Engineer: The binder covers a surface of helices and loops, mixing aromatic, acidic and aliphatic side chains, on a C-type lectin domain-containing protein from Pseudocrenilabrinae.

The target sequence is: MKRGQPLQKAGRMAVGKEGFAEPPNQHGGNCPPEFQEHWGRCFGFFNIPLAWIDAEEYCWSFGANLASIHEWDEYYFVINLMDEMGYNGPAWIGAFDAVRFGDWLWSDGSGTDLLMAPDLLKGWNKWGRCLAIDYPTPKRHPCGERLPFICAFRPGLCY

The starting minibinder, 92 residues long, is: SKKEREDALLALIILGLQPGEGAKAAAKELAKIDPEEVKEIISPPAIDMVAGFLIVRGDKEAAREFIAEQRKKRADDKHLQRRLDRLEKALQ

Folding the sequences together gives this model.
Amino acid sequence: MKRGQPLQKAGRMAVGKEGFAEPPNQHGGNCPPEFQEHWGRCFGFFNIPLAWIDAEEYCWSFGANLASIHEWDEYYFVINLMDEMGYNGPAWIGAFDAVRFGDWLWSDGSGTDLLMAPDLLKGWNKWGRCLAIDYPTPKRHPCGERLPFICAFRPGLCY
Amino acid sequence: SKKEREDALLALIILGLQPGEGAKAAAKELAKIDPEEVKEIISPPAIDMVAGFLIVRGDKEAAREFIAEQRKKRADDKHLQRRLDRLEKALQ
Repeated sequence: MKRGQPLQKAGRMAVGKEGFAEPPNQHGGNCPPEFQEHWGRCFGFFNIPLAWIDAEEYCWSFGANLASIHEWDEYYFVINLMDEMGYNGPAWIGAFDAVRFGDWLWSDGSGTDLLMAPDLLKGWNKWGRCLAIDYPTPKRHPCGERLPFICAFRPGLCY
Repeated sequence: SKKEREDALLALIILGLQPGEGAKAAAKELAKIDPEEVKEIISPPAIDMVAGFLIVRGDKEAAREFIAEQRKKRADDKHLQRRLDRLEKALQ
């Protein structure tokens, strides 16, 4: 179990993670094959339509969470990543306000900021309480909708 | 700083591109900003949002002209070209 990633309740897929077989650094060291590095973070796009919570649990199998986005260059990096994979629709990211409307949290426990103000989509509560990255704007979607998704983590410090 | 201004401006443009009450407020604020200032603030990774700004202001012809300029100027940036395609369809 990786310590630096929040939320790992343990036990989800422990043996199936990178600790199963190979040291992460065999490939030049920054991210596993399913992920691409951006400024010390690993982002992976998974074209496997799942409900938000199931997508979050899928990310746990890599020691990751649904991605948090904290900078506009991360937003564009993720949009470009999906485009490279041939996908140009909405994809789950880690923001939700299901506990209290308008109070956004990232599932990875990182702090919220104004750049990801999903209340920019205000006006229709029926759109749901989970956030999908999309172009030109992120969008609220019902959390039970099946969408592809973005996982992310920051690799632990080595030495 | 320029980065803080860019971030705030991009957030406002994104708000204006959405339907609803917040979009109207964003459009009012964006209407106060000189388009040349926007071009100076927004850095190339997000350059398509200059067209987004023009769309929010209702300047559709200016948006189309800017998109055409960026197709020519940055033809090698395939990701940008695809984003411009999506944005131009929104002008329909």

How do its mutants compare?

Analyst: Each is ranked against the parent, the best design so far. All structures and changes in binding here are predicted, not measured.

Engineer: Binder M49, in helix 4, rests against target Y135. Does M49Q weaken or strengthen binding?

Analyst: It weakens predicted binding, and no reliable pose emerges. A polar amide probably suits that aromatic ring less well than methionine does.

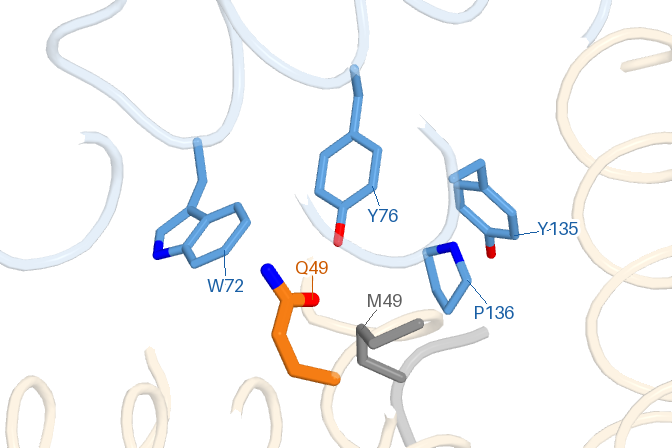
M49Q, with the old side chain gray, the new one orange, and target W72, Y76, Y135 and P136 blue. In every panel, a dashed line is a polar contact in that particular model; only those that persist from model to model count as bonds in the text.

Engineer: Binder L87, in helix 6, only grazes target Y135. Does L87F hurt binding?

Analyst: Yes, predicted binding suffers badly. The model cannot place this mutant confidently, so crowding by the larger ring is only a guess.

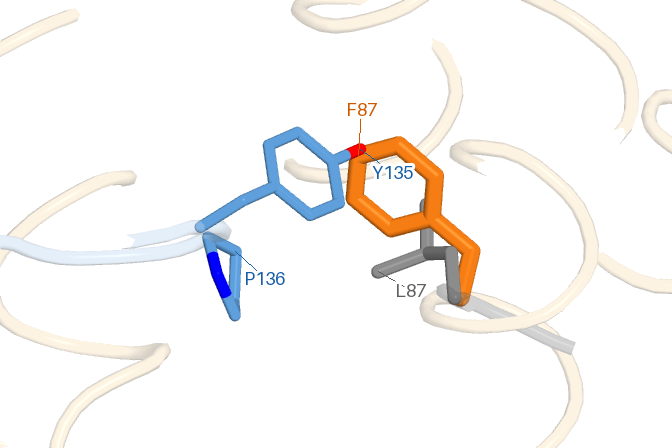
L87F beside target Y135 and P136.

Engineer: Take that same leucine near target Y135, and tell me what L87A does to affinity.

Analyst: It lowers predicted affinity sharply, again without a dependable pose. With larger and smaller residues both failing, leucine's fit seems to matter more than its light contact suggests.

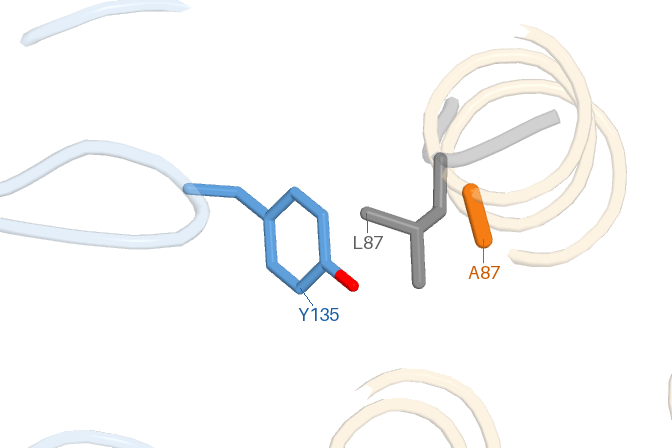
L87A beside target Y135.

Engineer: Binder A25, in helix 2, has no lasting contact with the target. Does A25V weaken or strengthen binding?

Analyst: Neither; computed binding is about steady. Valine makes no consistent contact either, which probably explains it. The parent keeps alanine.

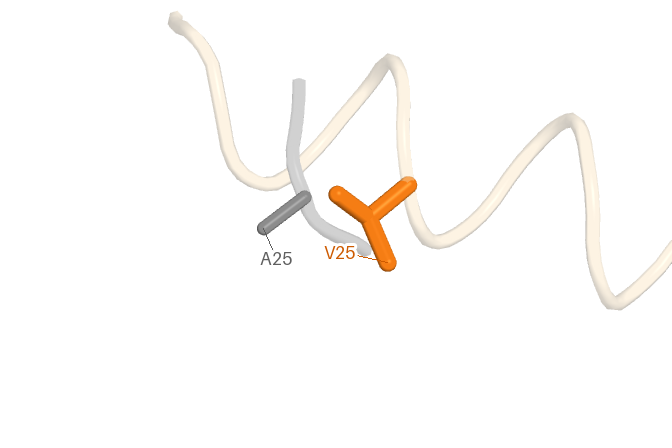
A25V, with no target residue close enough to draw.

Engineer: Binder A90, in helix 6, also lacks a regular target partner. Does A90L hurt binding?

Analyst: No, it helps predicted binding, and this mutant becomes the parent. L90 has no steady contact itself, but binder R86 gains a hydrogen bond to the backbone of target Y135. The benefit may be indirect, through how helix 6 sits.

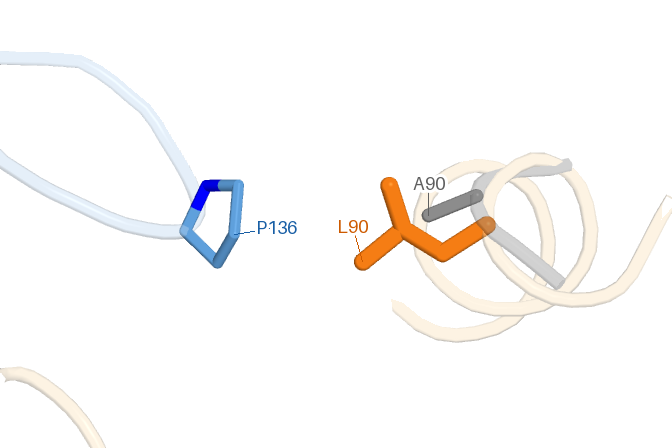
A90L near target P136.

Engineer: Binder A46, in a loop, lies against target Y76. Tell me what A46F does to affinity.

Analyst: It raises predicted affinity greatly and is carried forward. F46 touches target W72, D73 and Y76, although binder P45 loses its contact with Y76. The ring plausibly covers an aromatic patch that a methyl group cannot span.

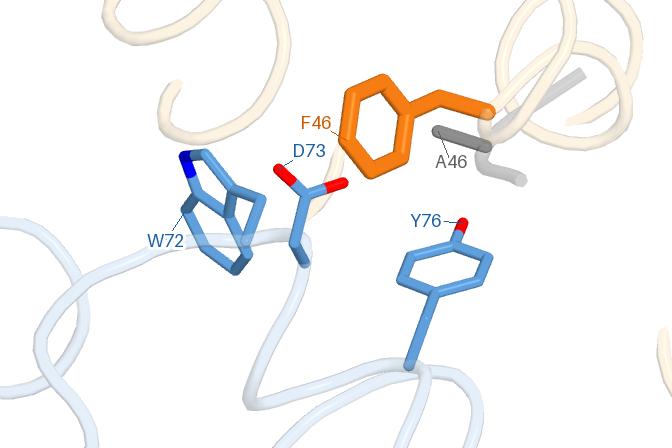
A46F with target W72, D73 and Y76.

Engineer: Binder L17, in helix 1, leans on target P136. Does L17Y weaken or strengthen binding?

Analyst: It weakens modelled binding severely. Tyrosine reaches target P136 and T137, and binder M49 picks up target W72. But binder D7 loses its packing and backbone hydrogen bond with W72, while also leaving the like charge of target E71. The bulkier ring may unsettle helix 1.

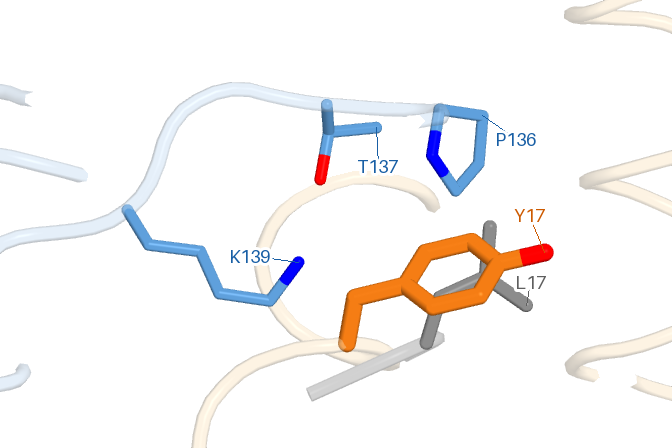
L17Y with target P136, T137 and K139.

Engineer: Binder F46 spans target W72, D73 and Y76. Does F46P hurt binding?

Analyst: Yes, the predicted loss is large. Proline holds only Y76, and the pose shifts. Binder A11 meets target L120, while binder D7 loses its hold on W72. Proline probably covers too little of the patch and may reshape the loop.

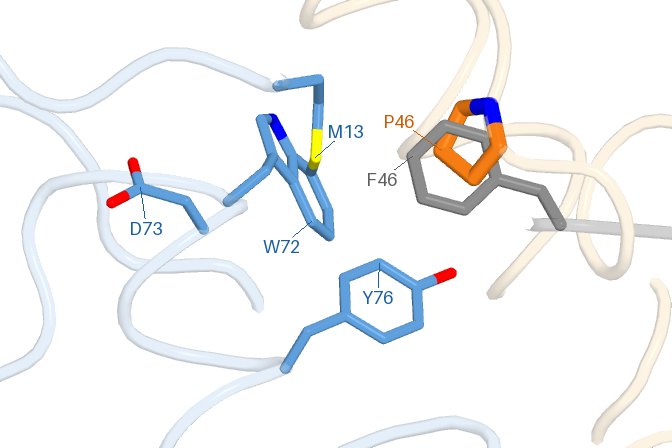
F46P with target M13, W72, D73 and Y76.

Engineer: Binder R83, in helix 6, lies against target Y76 and Y135 and hydrogen-bonds to N80. Tell me what R83V does to affinity.

Analyst: It lowers expected affinity steeply, leaving no trustworthy pose. Valine is presumably too short to span the tyrosines, and its side chain cannot hydrogen-bond.

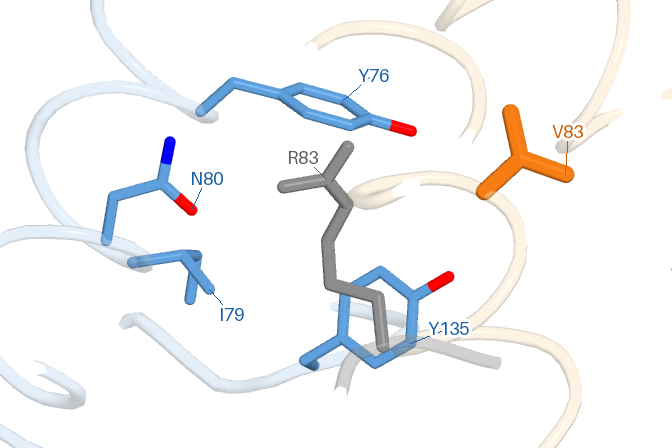
R83V with target Y76, I79, N80 and Y135.

Engineer: Binder R86, also in helix 6, forms a salt bridge with target D134, packs against N88 and Y135, and hydrogen-bonds to the backbones of those two. Does R86H weaken or strengthen binding?

Analyst: It weakens predicted binding. Histidine retains only the Y135 packing. Being shorter and mostly neutral, it likely cannot sustain arginine's polar network.

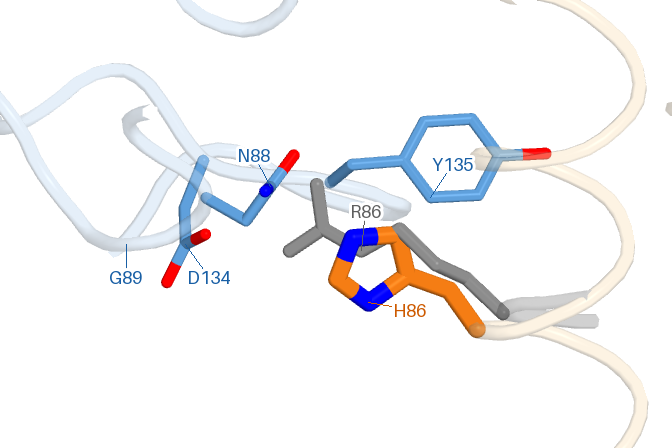
R86H with target N88, G89, D134 and Y135.

Engineer: In the current parent, binder L15 in helix 1 just brushes target D119. Does L15E hurt binding?

Analyst: No, it helps in the prediction, so the swap joins the parent. E15 settles against target L120. Its methylene groups may pack there while the carboxylate stays in water, but the contacts don't clearly explain the gain.

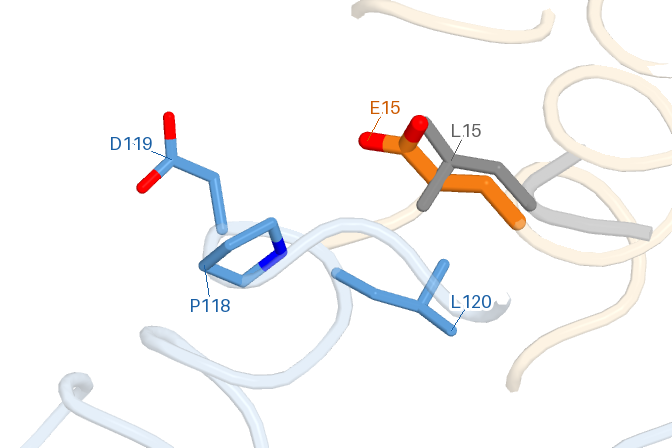
L15E with target P118, D119 and L120.

Engineer: Binder R83 still links target Y76, Y135 and N80. Tell me what R83L does to affinity.

Analyst: It lowers computed affinity drastically, and the placement is uncertain. A hydrophobic side chain alone apparently cannot replace arginine's reach and its hydrogen bond to N80.

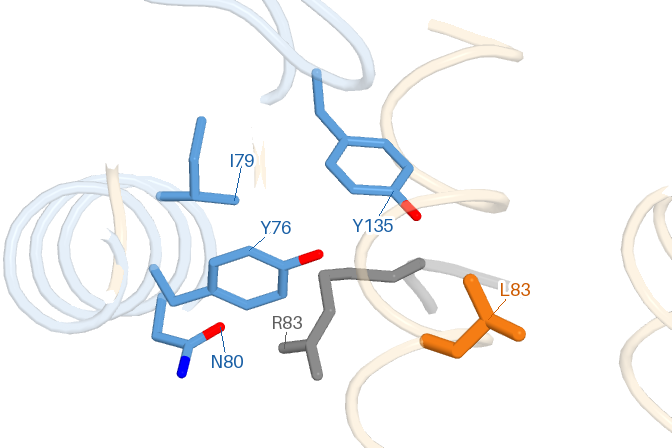
R83L with target Y76, I79, N80 and Y135.

Engineer: Back at binder M49, against target Y135, does M49L weaken or strengthen binding?

Analyst: It weakens predicted binding greatly. Leucine touches target W72 instead of Y135, and binder D7 loses its backbone hydrogen bond with W72. Since glutamine also falls short, the site seems to need a chain that is both long and nonpolar.

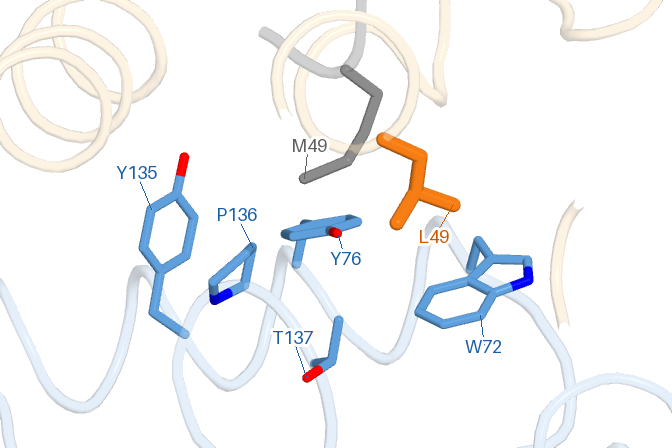
M49L with target W72, Y76, Y135, P136 and T137.

Engineer: Does R83H, replacing the arginine that meets target N80 and both tyrosines, hurt binding?

Analyst: Yes, modelled binding falls heavily, with no convincing pose. Histidine can stack and hydrogen-bond, but probably lacks the reach or charge needed here.

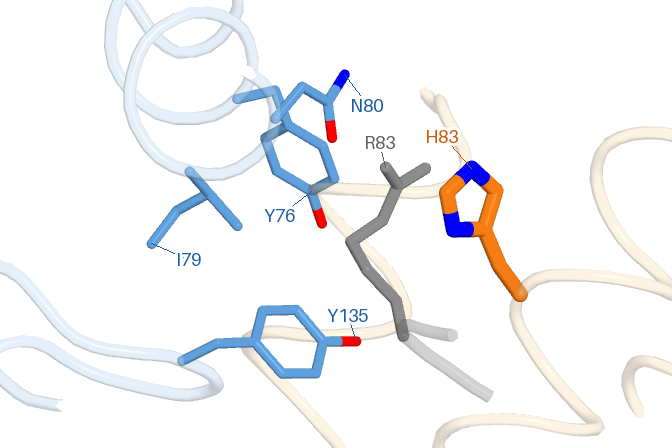
R83H with target Y76, I79, N80 and Y135.

Engineer: With the parent making those same contacts, tell me what R83K does to affinity.

Analyst: It lowers predicted affinity sharply, and the pose is again unreliable. Positive charge seems insufficient. Arginine's flat guanidinium group can lie against a ring while donating hydrogen bonds, a geometry lysine lacks.

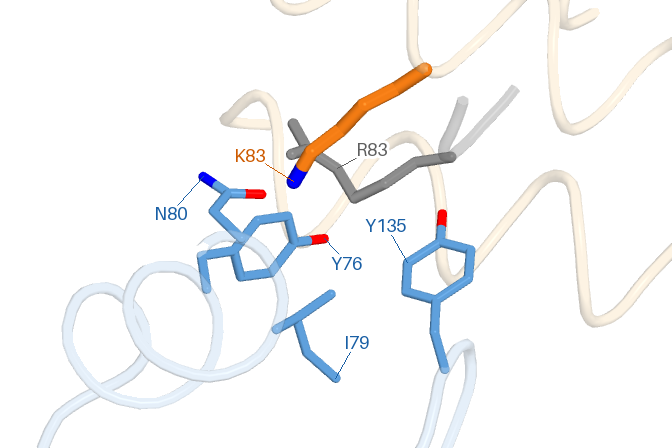
R83K with target Y76, I79, N80 and Y135.

Engineer: Binder F46 still covers target W72, D73 and Y76. Does F46W weaken or strengthen binding?

Analyst: It weakens computed binding by a wide margin. Tryptophan keeps only W72. Binder R83 gains a backbone hydrogen bond with target Y135, and binder L90 meets target P136. However, binder K3 loses its salt bridge to target E71, and binder D7 its backbone hydrogen bond with W72. The larger ring may fit poorly and disturb helix 1.

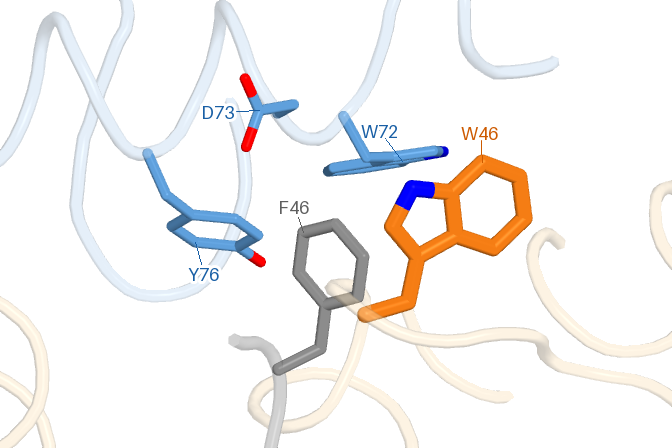
F46W with target W72, D73 and Y76.

Engineer: Does R83Y, at the binder's contact with target Y76, N80 and Y135, hurt binding?

Analyst: Yes, predicted binding is far worse, and there is no firm pose to inspect. Tyrosine offers a ring and a hydroxyl, but like the other replacements it presumably misses arginine's combination of shape, charge and hydrogen bonding.

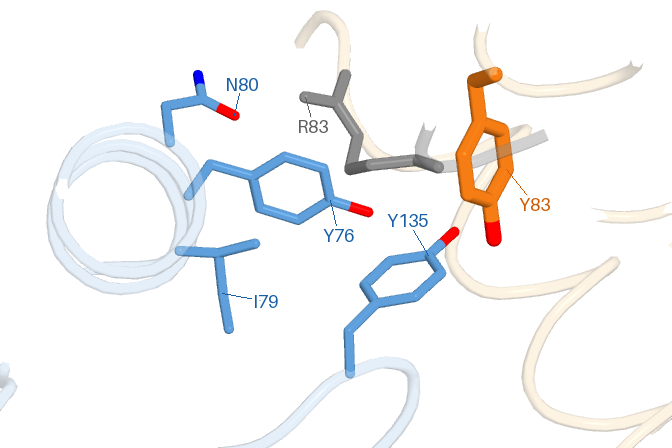
R83Y with target Y76, I79, N80 and Y135.

Engineer: Which design ranks highest overall?

Analyst: L15E+A46F+A90L, which ranks far above the start and has a confidently predicted interface.

Its sequence is: SKKEREDALLALIIEGLQPGEGAKAAAKELAKIDPEEVKEIISPPFIDMVAGFLIVRGDKEAAREFIAEQRKKRADDKHLQRRLDRLEKLLQ

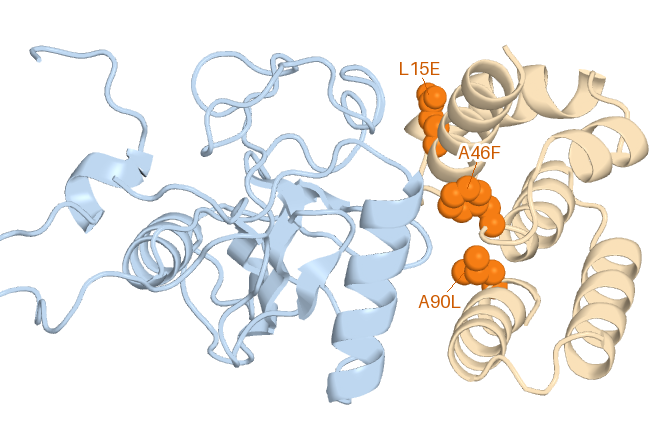
The final complex, with the target pale blue, the binder pale orange, and the L15E+A46F+A90L side chains as orange spheres.

Engineer: What does this target want from a binder?

Analyst: The predictions favor closely fitted side chains around target W72, Y76 and Y135. On the binder, that means phenylalanine at 46, methionine at 49 and leucine at 87. They favor arginine at 83, joining both tyrosines to target N80, and at 86, engaging target D134 and the nearby backbone. Glutamate at 15 and leucine at 90 also help, for less certain reasons, and leucine beats tyrosine at 17, beside target P136.

Around that core, binder D7, L10 and I14 cover target W72, binder D48 hydrogen-bonds to both tyrosines, and binder K3, H79 and R82 meet the target's acidic E71, D83 and E84, though no swap tests these positions.

The predictions argue against replacing either key arginine, even with lysine at 83, against glutamine or leucine at 49, and against resizing 87. At 46, alanine and proline appear too small and tryptophan too large.